User: A loop asparagine stands out on the twitching motility protein PilT, from Actinomycetota, because a tyrosine, an aspartate and a leucine of this minibinder gather around it. How does the rest of the binder sit?

PilT target: MRHLVLDNEAVRALLSTRSSDRKRAVVVEAIAAANGRRVVPTAVRGEAGWRRTDPKSANANRLVAVDDELDRVGADRVVQLRSAVRAASVVDASIALAAERVGAGDDVVEVLTSDAVDLQALAAHARVRVDVVVL

Starting binder: SRREIYRRYDAELQRRQHAIAAEVLAELDELDAAGDGDDPDLVLEVIGGEVDEYLRVQDELEAAYRRALAQ

Structure prediction before any mutation:
């Protein structure tokens, strides 16, 4: 299965209301290519300003209905990931954690980002295969 | 085999959803040509149609995939 975890830039692109938005087109194509689950970490939603009650969010809510919440066990994993990749933010480590939770076995989890450096480093420490795709 | 059933499912899903994406890009280009590309309600309506078709295709092909695995 190929799953998708949205980062901040992917969320902002998905919420775009412009007729011509190249990043939105890339995100929508990645959603179309995925055959597994689509999730967003709650920290990513907060940072990107995605309010699920906003009528302008209706399309994004339907495509990505599942939040990945950071709980106590997940916070301990974020600490471990940030110890291994010291430049990584809490948001970036939350994306890697969400990938670990959604993927299983031989699954691939795809992350779309405009800034791949820290996420690629985190992917090397993830318990599942993470493919980082640059927007 | 299960692997072959999965590959056929995934290939057909990607083919149909990429075709939907191409049609929507053409619709958005038509909005731009008509001078309506800055109207967020019209853009959201076009994207909403794409979302409807994506979700319908996913439901259809997942159901066919589950039936094929059960045989």
């Amino acid at each position: 299965m190929r799953h998708l975890v949205l980062d901040n830039e992917a969320v902002r692109a998905l919420l775009s209301t412009r007729s011509s938005d190249r990043k939105r087109a890339v995100v929508v194509e990645a959603i179309a290519a995925a055959n597994g689950r689509r999730v967003v970490p709650t920290a990513v939603r907060g940072e990107a300003g995605w309010r699920r009650t906003d009528p302008k969010s209706a399309n994004a809510n339907r495509l990505v209905a599942v939040d990945d919440e950071l709980d106590r066990v997940g916070a301990d994993r974020v600490v471990q990931l940030r110890s291994a990749v010291r430049a990584a933010s809490v948001v970036d480590a939350s994306i890697a954690l969400a990938a670990e939770r959604v993927g299983a076995g031989d699954d691939v989890v795809e992350v779309l980002t405009s800034d791949a450096v820290d996420l690629q480093a985190l992917a090397a420490h993830a318990r599942v295969r993470v493919d980082v795709v640059v927007l | 085999s299960r692997r072959e059933i999965y590959r056929r499912y995934d290939a057909e899903l990607q083919r149909r959803q990429h075709a939907i994406a191409a049609e929507v890009l053409a619709e958005l280009d038509e909005l731009d040509a008509a001078g309506d590309g800055d109207d967020p309600d019209l853009v959201l309506e076009v994207i909403g149609g794409e979302v409807d078709e994506y979700l319908r295709v996913q439901d259809e092909l997942e159901a066919a995939y589950r039936r094929a695995l059960a045989q």

Model: Every structure and binding verdict here comes from computation, not experiment. The binder's first helix runs from that asparagine, target N35, past target A32 and E29. A connecting loop meets target S19, and the second helix returns past target T17, N59 and R62.

User: What does Q58D, in the binder's second helix, do?

Model: It is predicted to diminish binding sharply. Binder Q58 hydrogen-bonds to target R38, whereas the aspartate variant cannot be placed reliably. An acid near arginine sounds attractive, but this one may be too short. The starting sequence remains the working design.

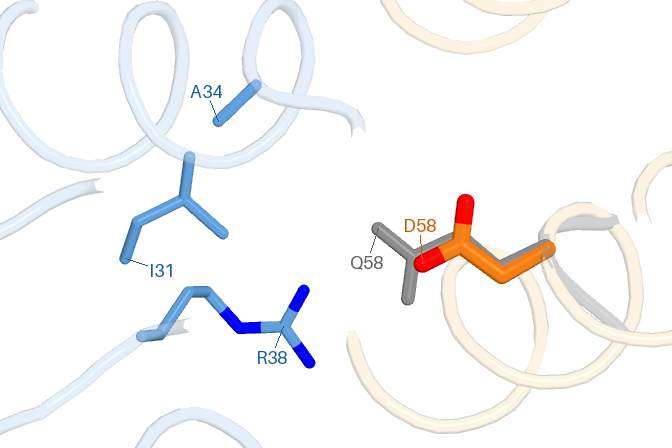
Q58D overlaid on the earlier pose, with the old side chain gray, the new one orange, and target I31, A34 and R38 blue. Here and below, any dashes link polar atoms that lie close in one sampled model; the text follows the consensus of the predictions, so the two can differ.

User: And V51T, in the same helix?

Model: Predicted affinity falls steeply. The valine nestles against target N59, R62 and L63, and with threonine no dependable complex emerges. The two are similar in shape, so trading a methyl for a hydroxyl probably spoils a nonpolar fit.

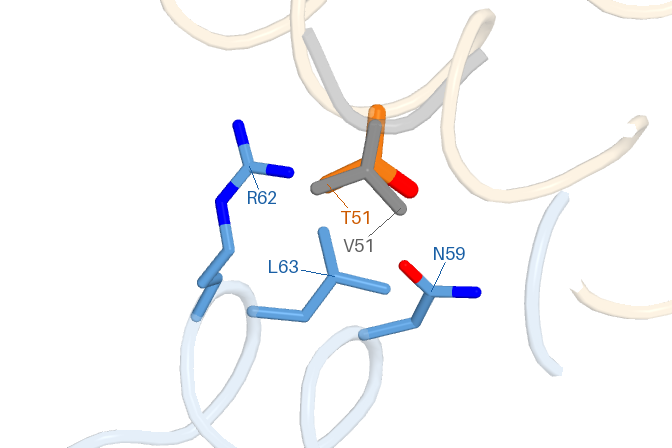
V51T superimposed on the earlier pose beside target N59, R62 and L63.

User: What about P40E, near the start of that helix?

Model: This ranks far better and becomes the working design. Proline simply rests against target T17. Glutamate keeps that contact, hydrogen-bonds to T17 and forms a salt bridge with target K56, which plausibly explains the gain. Elsewhere, binder D29 pairs with target R22, and binder H18 and L25 settle against target E29 and A25, although binder V43 leaves target R18.

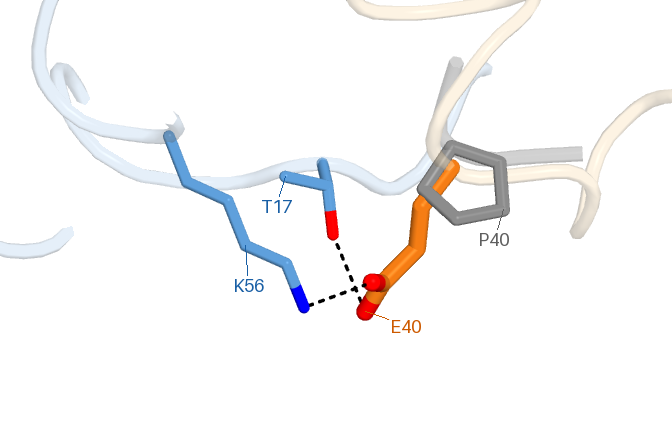
P40E with target T17 and K56.

User: With E40 in place, how does L44F fare, one turn along?

Model: The predicted effect is negative. Leucine touches target T17 and K56, while phenylalanine lies against K56, A58 and N59, keeping the backbone hydrogen bond to N59. The ring may nudge the binder aside, since binder E40 loses its hydrogen bond to T17 and the newly gained contacts of binder H18 and D29 vanish.

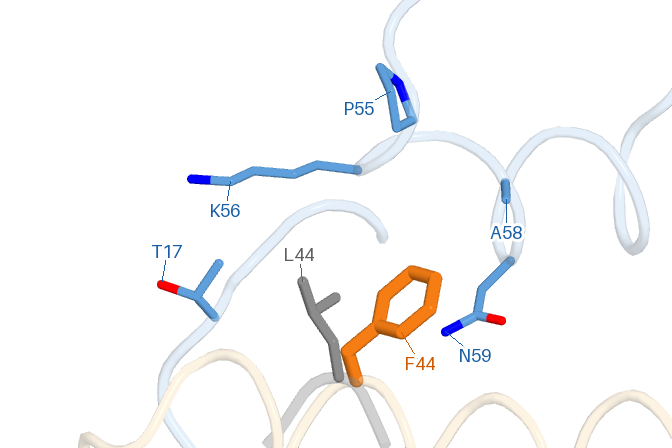
L44F among target T17, P55, K56, A58 and N59.

User: What happens with Y6N, in the first helix?

Model: It ranks much worse. Tyrosine covers target M1 and N35 and hydrogen-bonds to N35, but asparagine makes no lasting contact. Binder Y9 also lets go of N35, and binder D10 of target R2, suggesting that the ring supports this whole cluster.

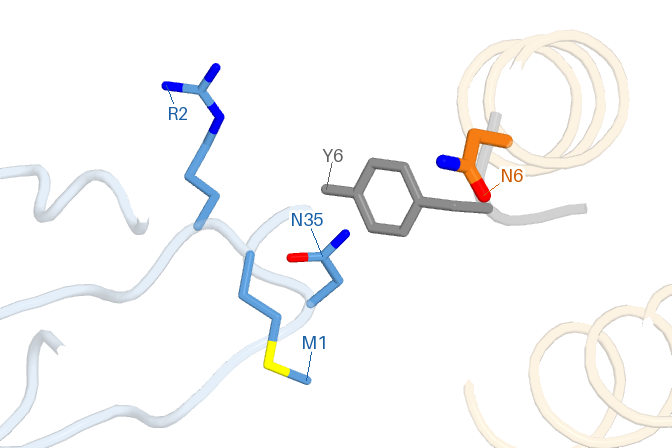
Y6N near target M1, R2 and N35.

User: How does Q58N compare with the working design?

Model: Predicted affinity falls a long way. Binder Q58 now hydrogen-bonds to both target R38 and the backbone of target A32, and the asparagine variant has no trustworthy placement. Asparagine keeps the amide but, like aspartate, is a carbon shorter, so reach seems to matter.

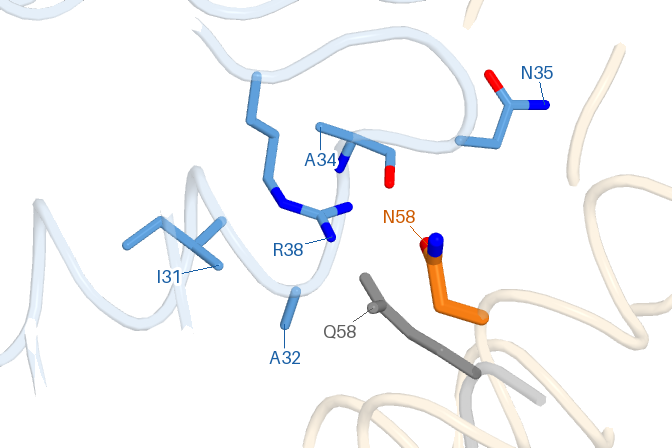
Q58N with target I31, A32, A34, N35 and R38.

User: And G37Y, in the binder's loop?

Model: The mutation is predicted to diminish binding greatly. Glycine's backbone hydrogen-bonds to target S19, including a link between the two main chains, whereas tyrosine only leans on S19. Binder D32 picks up target S20, but binder Y9 and D29 lose target N35 and R22. The loop may need a backbone shape that glycine adopts most easily.

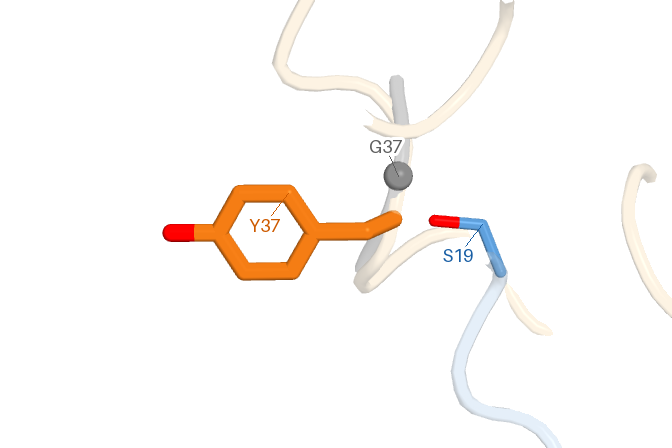
G37Y beside target S19.

User: What does D10P do in the first helix?

Model: Its predicted effect is strongly negative. Aspartate forms a salt bridge with target R2 and a hydrogen bond with target N35, and the variant finds no convincing arrangement. Proline's side chain can make neither interaction and may also kink the helix.

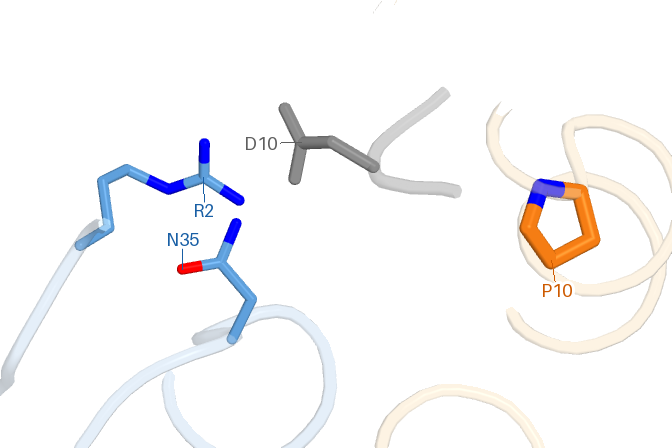
D10P overlaid on the earlier pose near target R2 and N35.

User: Back in the loop, what about G37E?

Model: It ranks worse. Glutamate only grazes target T17, R18 and S19, and glycine's backbone bonds to S19 are gone. Both an aromatic and an acidic replacement lose them, which points to loop geometry as the likely cause.

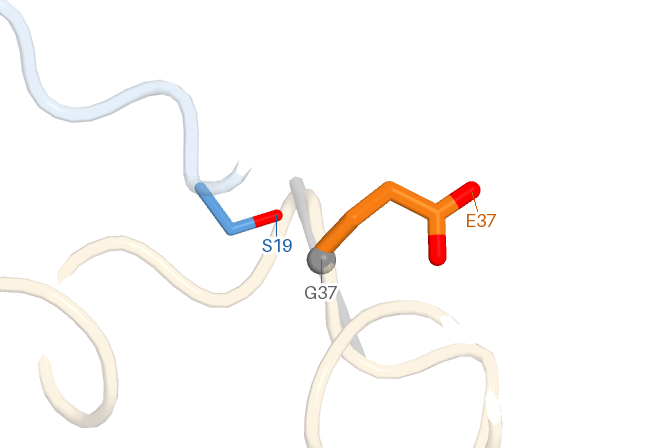
G37E next to target S19.

User: How does the trial of E40D go?

Model: Predicted affinity falls. Aspartate keeps the same interactions with target T17 and K56, so local contacts do not explain it. Perhaps the shorter chain pulls the binder out of position: binder G37 loses its main-chain link to target S19, binder D29 its salt bridge, and binder H18 its close fit against target E29.

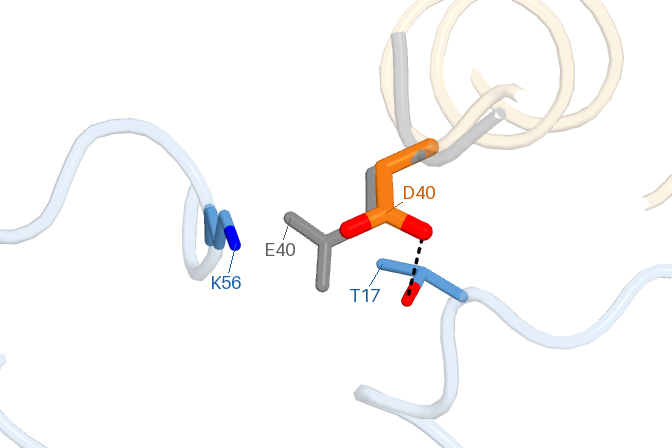
E40D with target T17 and K56.

User: And L55M, in the second helix?

Model: That is predicted to diminish binding. Leucine lies against target R62, and methionine reaches target L63 as well, but the pairing of binder D29 with target R22 disappears. The extra contact may not repay that loss or the cost of ordering a more flexible side chain.

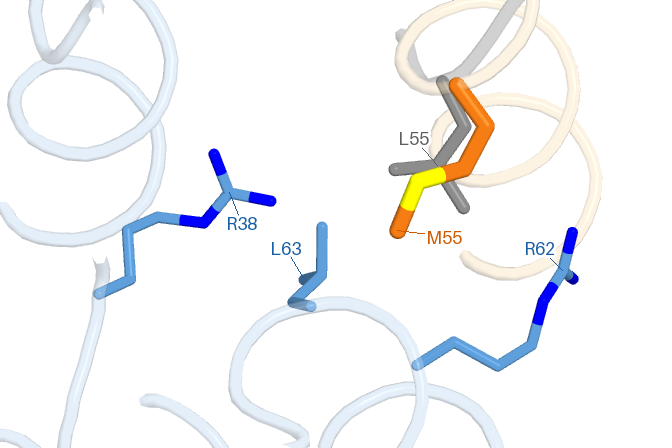
L55M near target R38, R62 and L63.

User: What about the same exchange in the first helix, L13M?

Model: It ranks far worse. Leucine fits against target A33 and N35, while methionine merely brushes A32. Leucine's branched shape apparently suits this patch better than a straight chain of similar size.

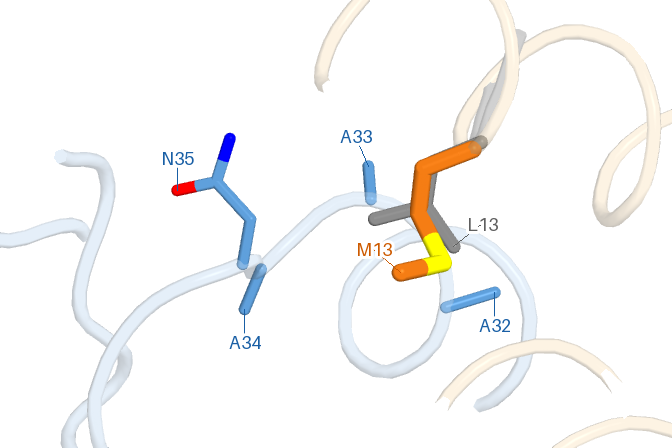
L13M alongside target A32, A33, A34 and N35.

User: What does H18M do, further along that helix?

Model: Predicted affinity drops sharply. Histidine sits against target E29 and hydrogen-bonds to it. Methionine cannot donate that bond and contacts target A32 and A33 instead, while binder Y6 loses its snug fit on target M1 and N35. The glutamate seems to need a polar partner.

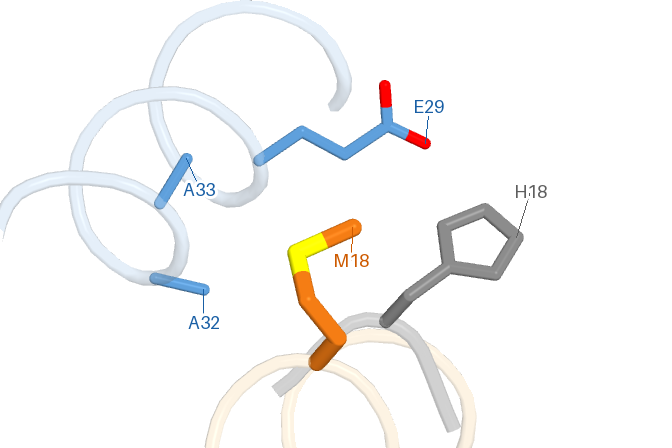
H18M with target E29, A32 and A33.

User: How about D10G?

Model: The predicted effect is large and negative. Aspartate's links to target R2 and N35 have no substitute, and no reliable complex appears. Glycine and proline both remove the carboxylate and both disfavor helices, so these trials cannot separate the two explanations.

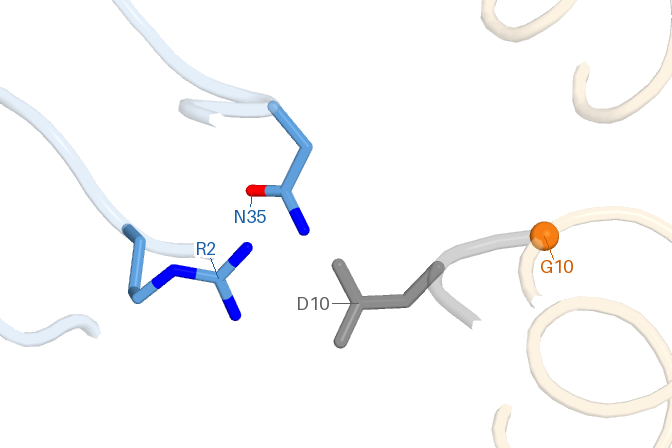
D10G superimposed on the earlier pose beside target R2 and N35.

User: And G48R, within the second helix?

Model: This ranks much worse. Glycine makes only glancing contact with target N59 and R62, and the arginine variant's position is uncertain. A long, positive side chain could crowd the interface or repel R62.

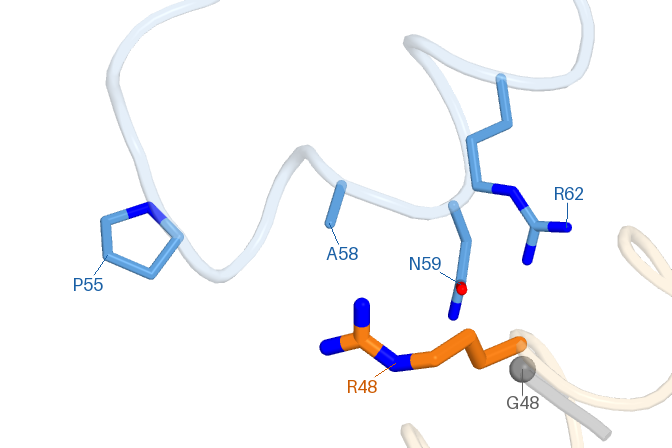
G48R overlaid on the earlier pose among target P55, A58, N59 and R62.

User: What comes of Q17K, in the first helix?

Model: It is predicted to diminish binding severely. Glutamine rests on target A32 and hydrogen-bonds to its backbone, while lysine yields no well-defined binding mode. Burying a charge against this alanine-rich patch is probably costly.

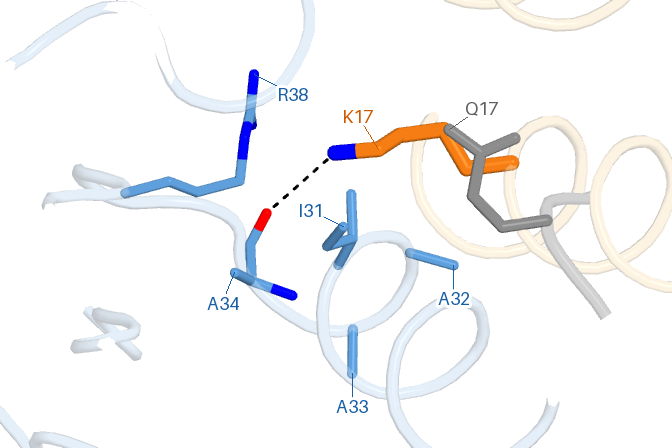
Q17K set on the earlier pose with target I31, A32, A33, A34 and R38.

User: And Q14Y, one turn earlier?

Model: Predicted affinity falls steeply. Glutamine only skims target R2 and A33, yet the tyrosine variant cannot be positioned with confidence. Such faint contacts explain little, though there may be no room for a ring.

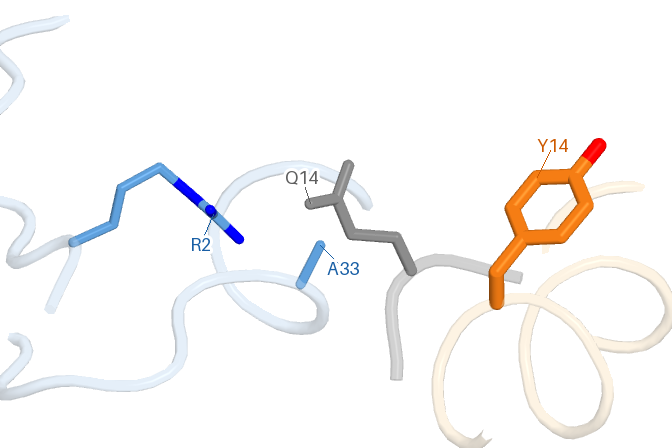
Q14Y overlaid on the earlier pose near target R2 and A33.

User: What does I47Q do in the second helix?

Model: It is predicted to boost binding greatly and joins the working design. Isoleucine lies against target R24 and N59. Glutamine keeps the R24 contact and hydrogen-bonds to the backbone of target S16, probably satisfying a polar group that isoleucine cannot. Binder E50 also gains a salt bridge with R24, binder Q58 settles against target A32, and binder L31 meets target S19 as binder V43 leaves it.

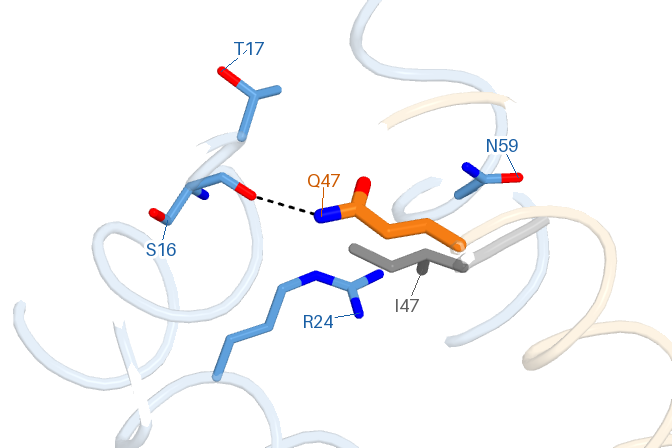
I47Q with target S16, T17, R24 and N59.

User: Which design comes out best overall?

Model: The one carrying P40E and I47Q, which ranks far better than the start and has a confidently predicted interface.

Final binder: SRREIYRRYDAELQRRQHAIAAEVLAELDELDAAGDGDDEDLVLEVQGGEVDEYLRVQDELEAAYRRALAQ

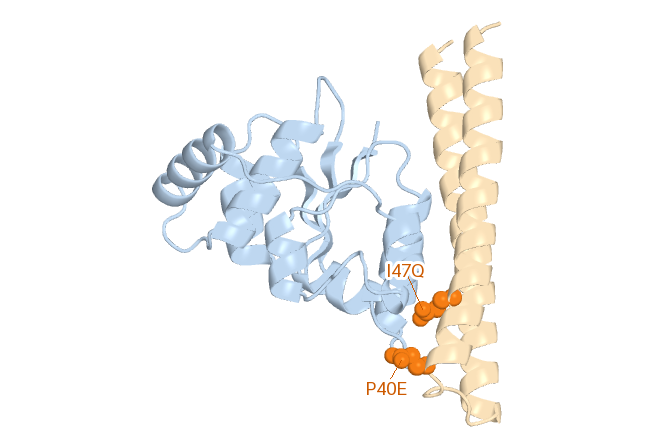
The whole final complex, with the target pale blue, the binder pale orange, and the side chains from P40E and I47Q as orange spheres.

User: So what does this target want from a binder?

Model: The predictions favor polar side chains long enough to reach their partners. On the binder, that means glutamate at 40 for target T17 and K56, glutamine at 47 for the backbone of target S16, and glutamines at 17 and 58 for the backbone of target A32. Binder Q58's earlier bond to target R38 is absent from the final model.

Around target N35, they favor the binder's aromatic Y6, branched L13 and acidic D10, which also pairs with target R2. Binder H18 supplies a hydrogen bond to target E29, and G37 lets the loop's backbone meet target S19. Nonpolar V51 and L55 on the binder suit the surface around target R62, and leucine is preferred to phenylalanine at 44. Binder D29, D38, E50 and D52 pair with target R22, R18, R24 and R62, respectively, although no trial tests them directly.

The predictions disfavor shortening binder residues 6, 40 or 58, putting a hydroxyl at 51 or lysine at 17, placing proline or glycine at 10, and using methionine at 13, 18 or 55. They also argue against extra bulk at 14, 37 and 48, even where the existing residue hardly reaches the target.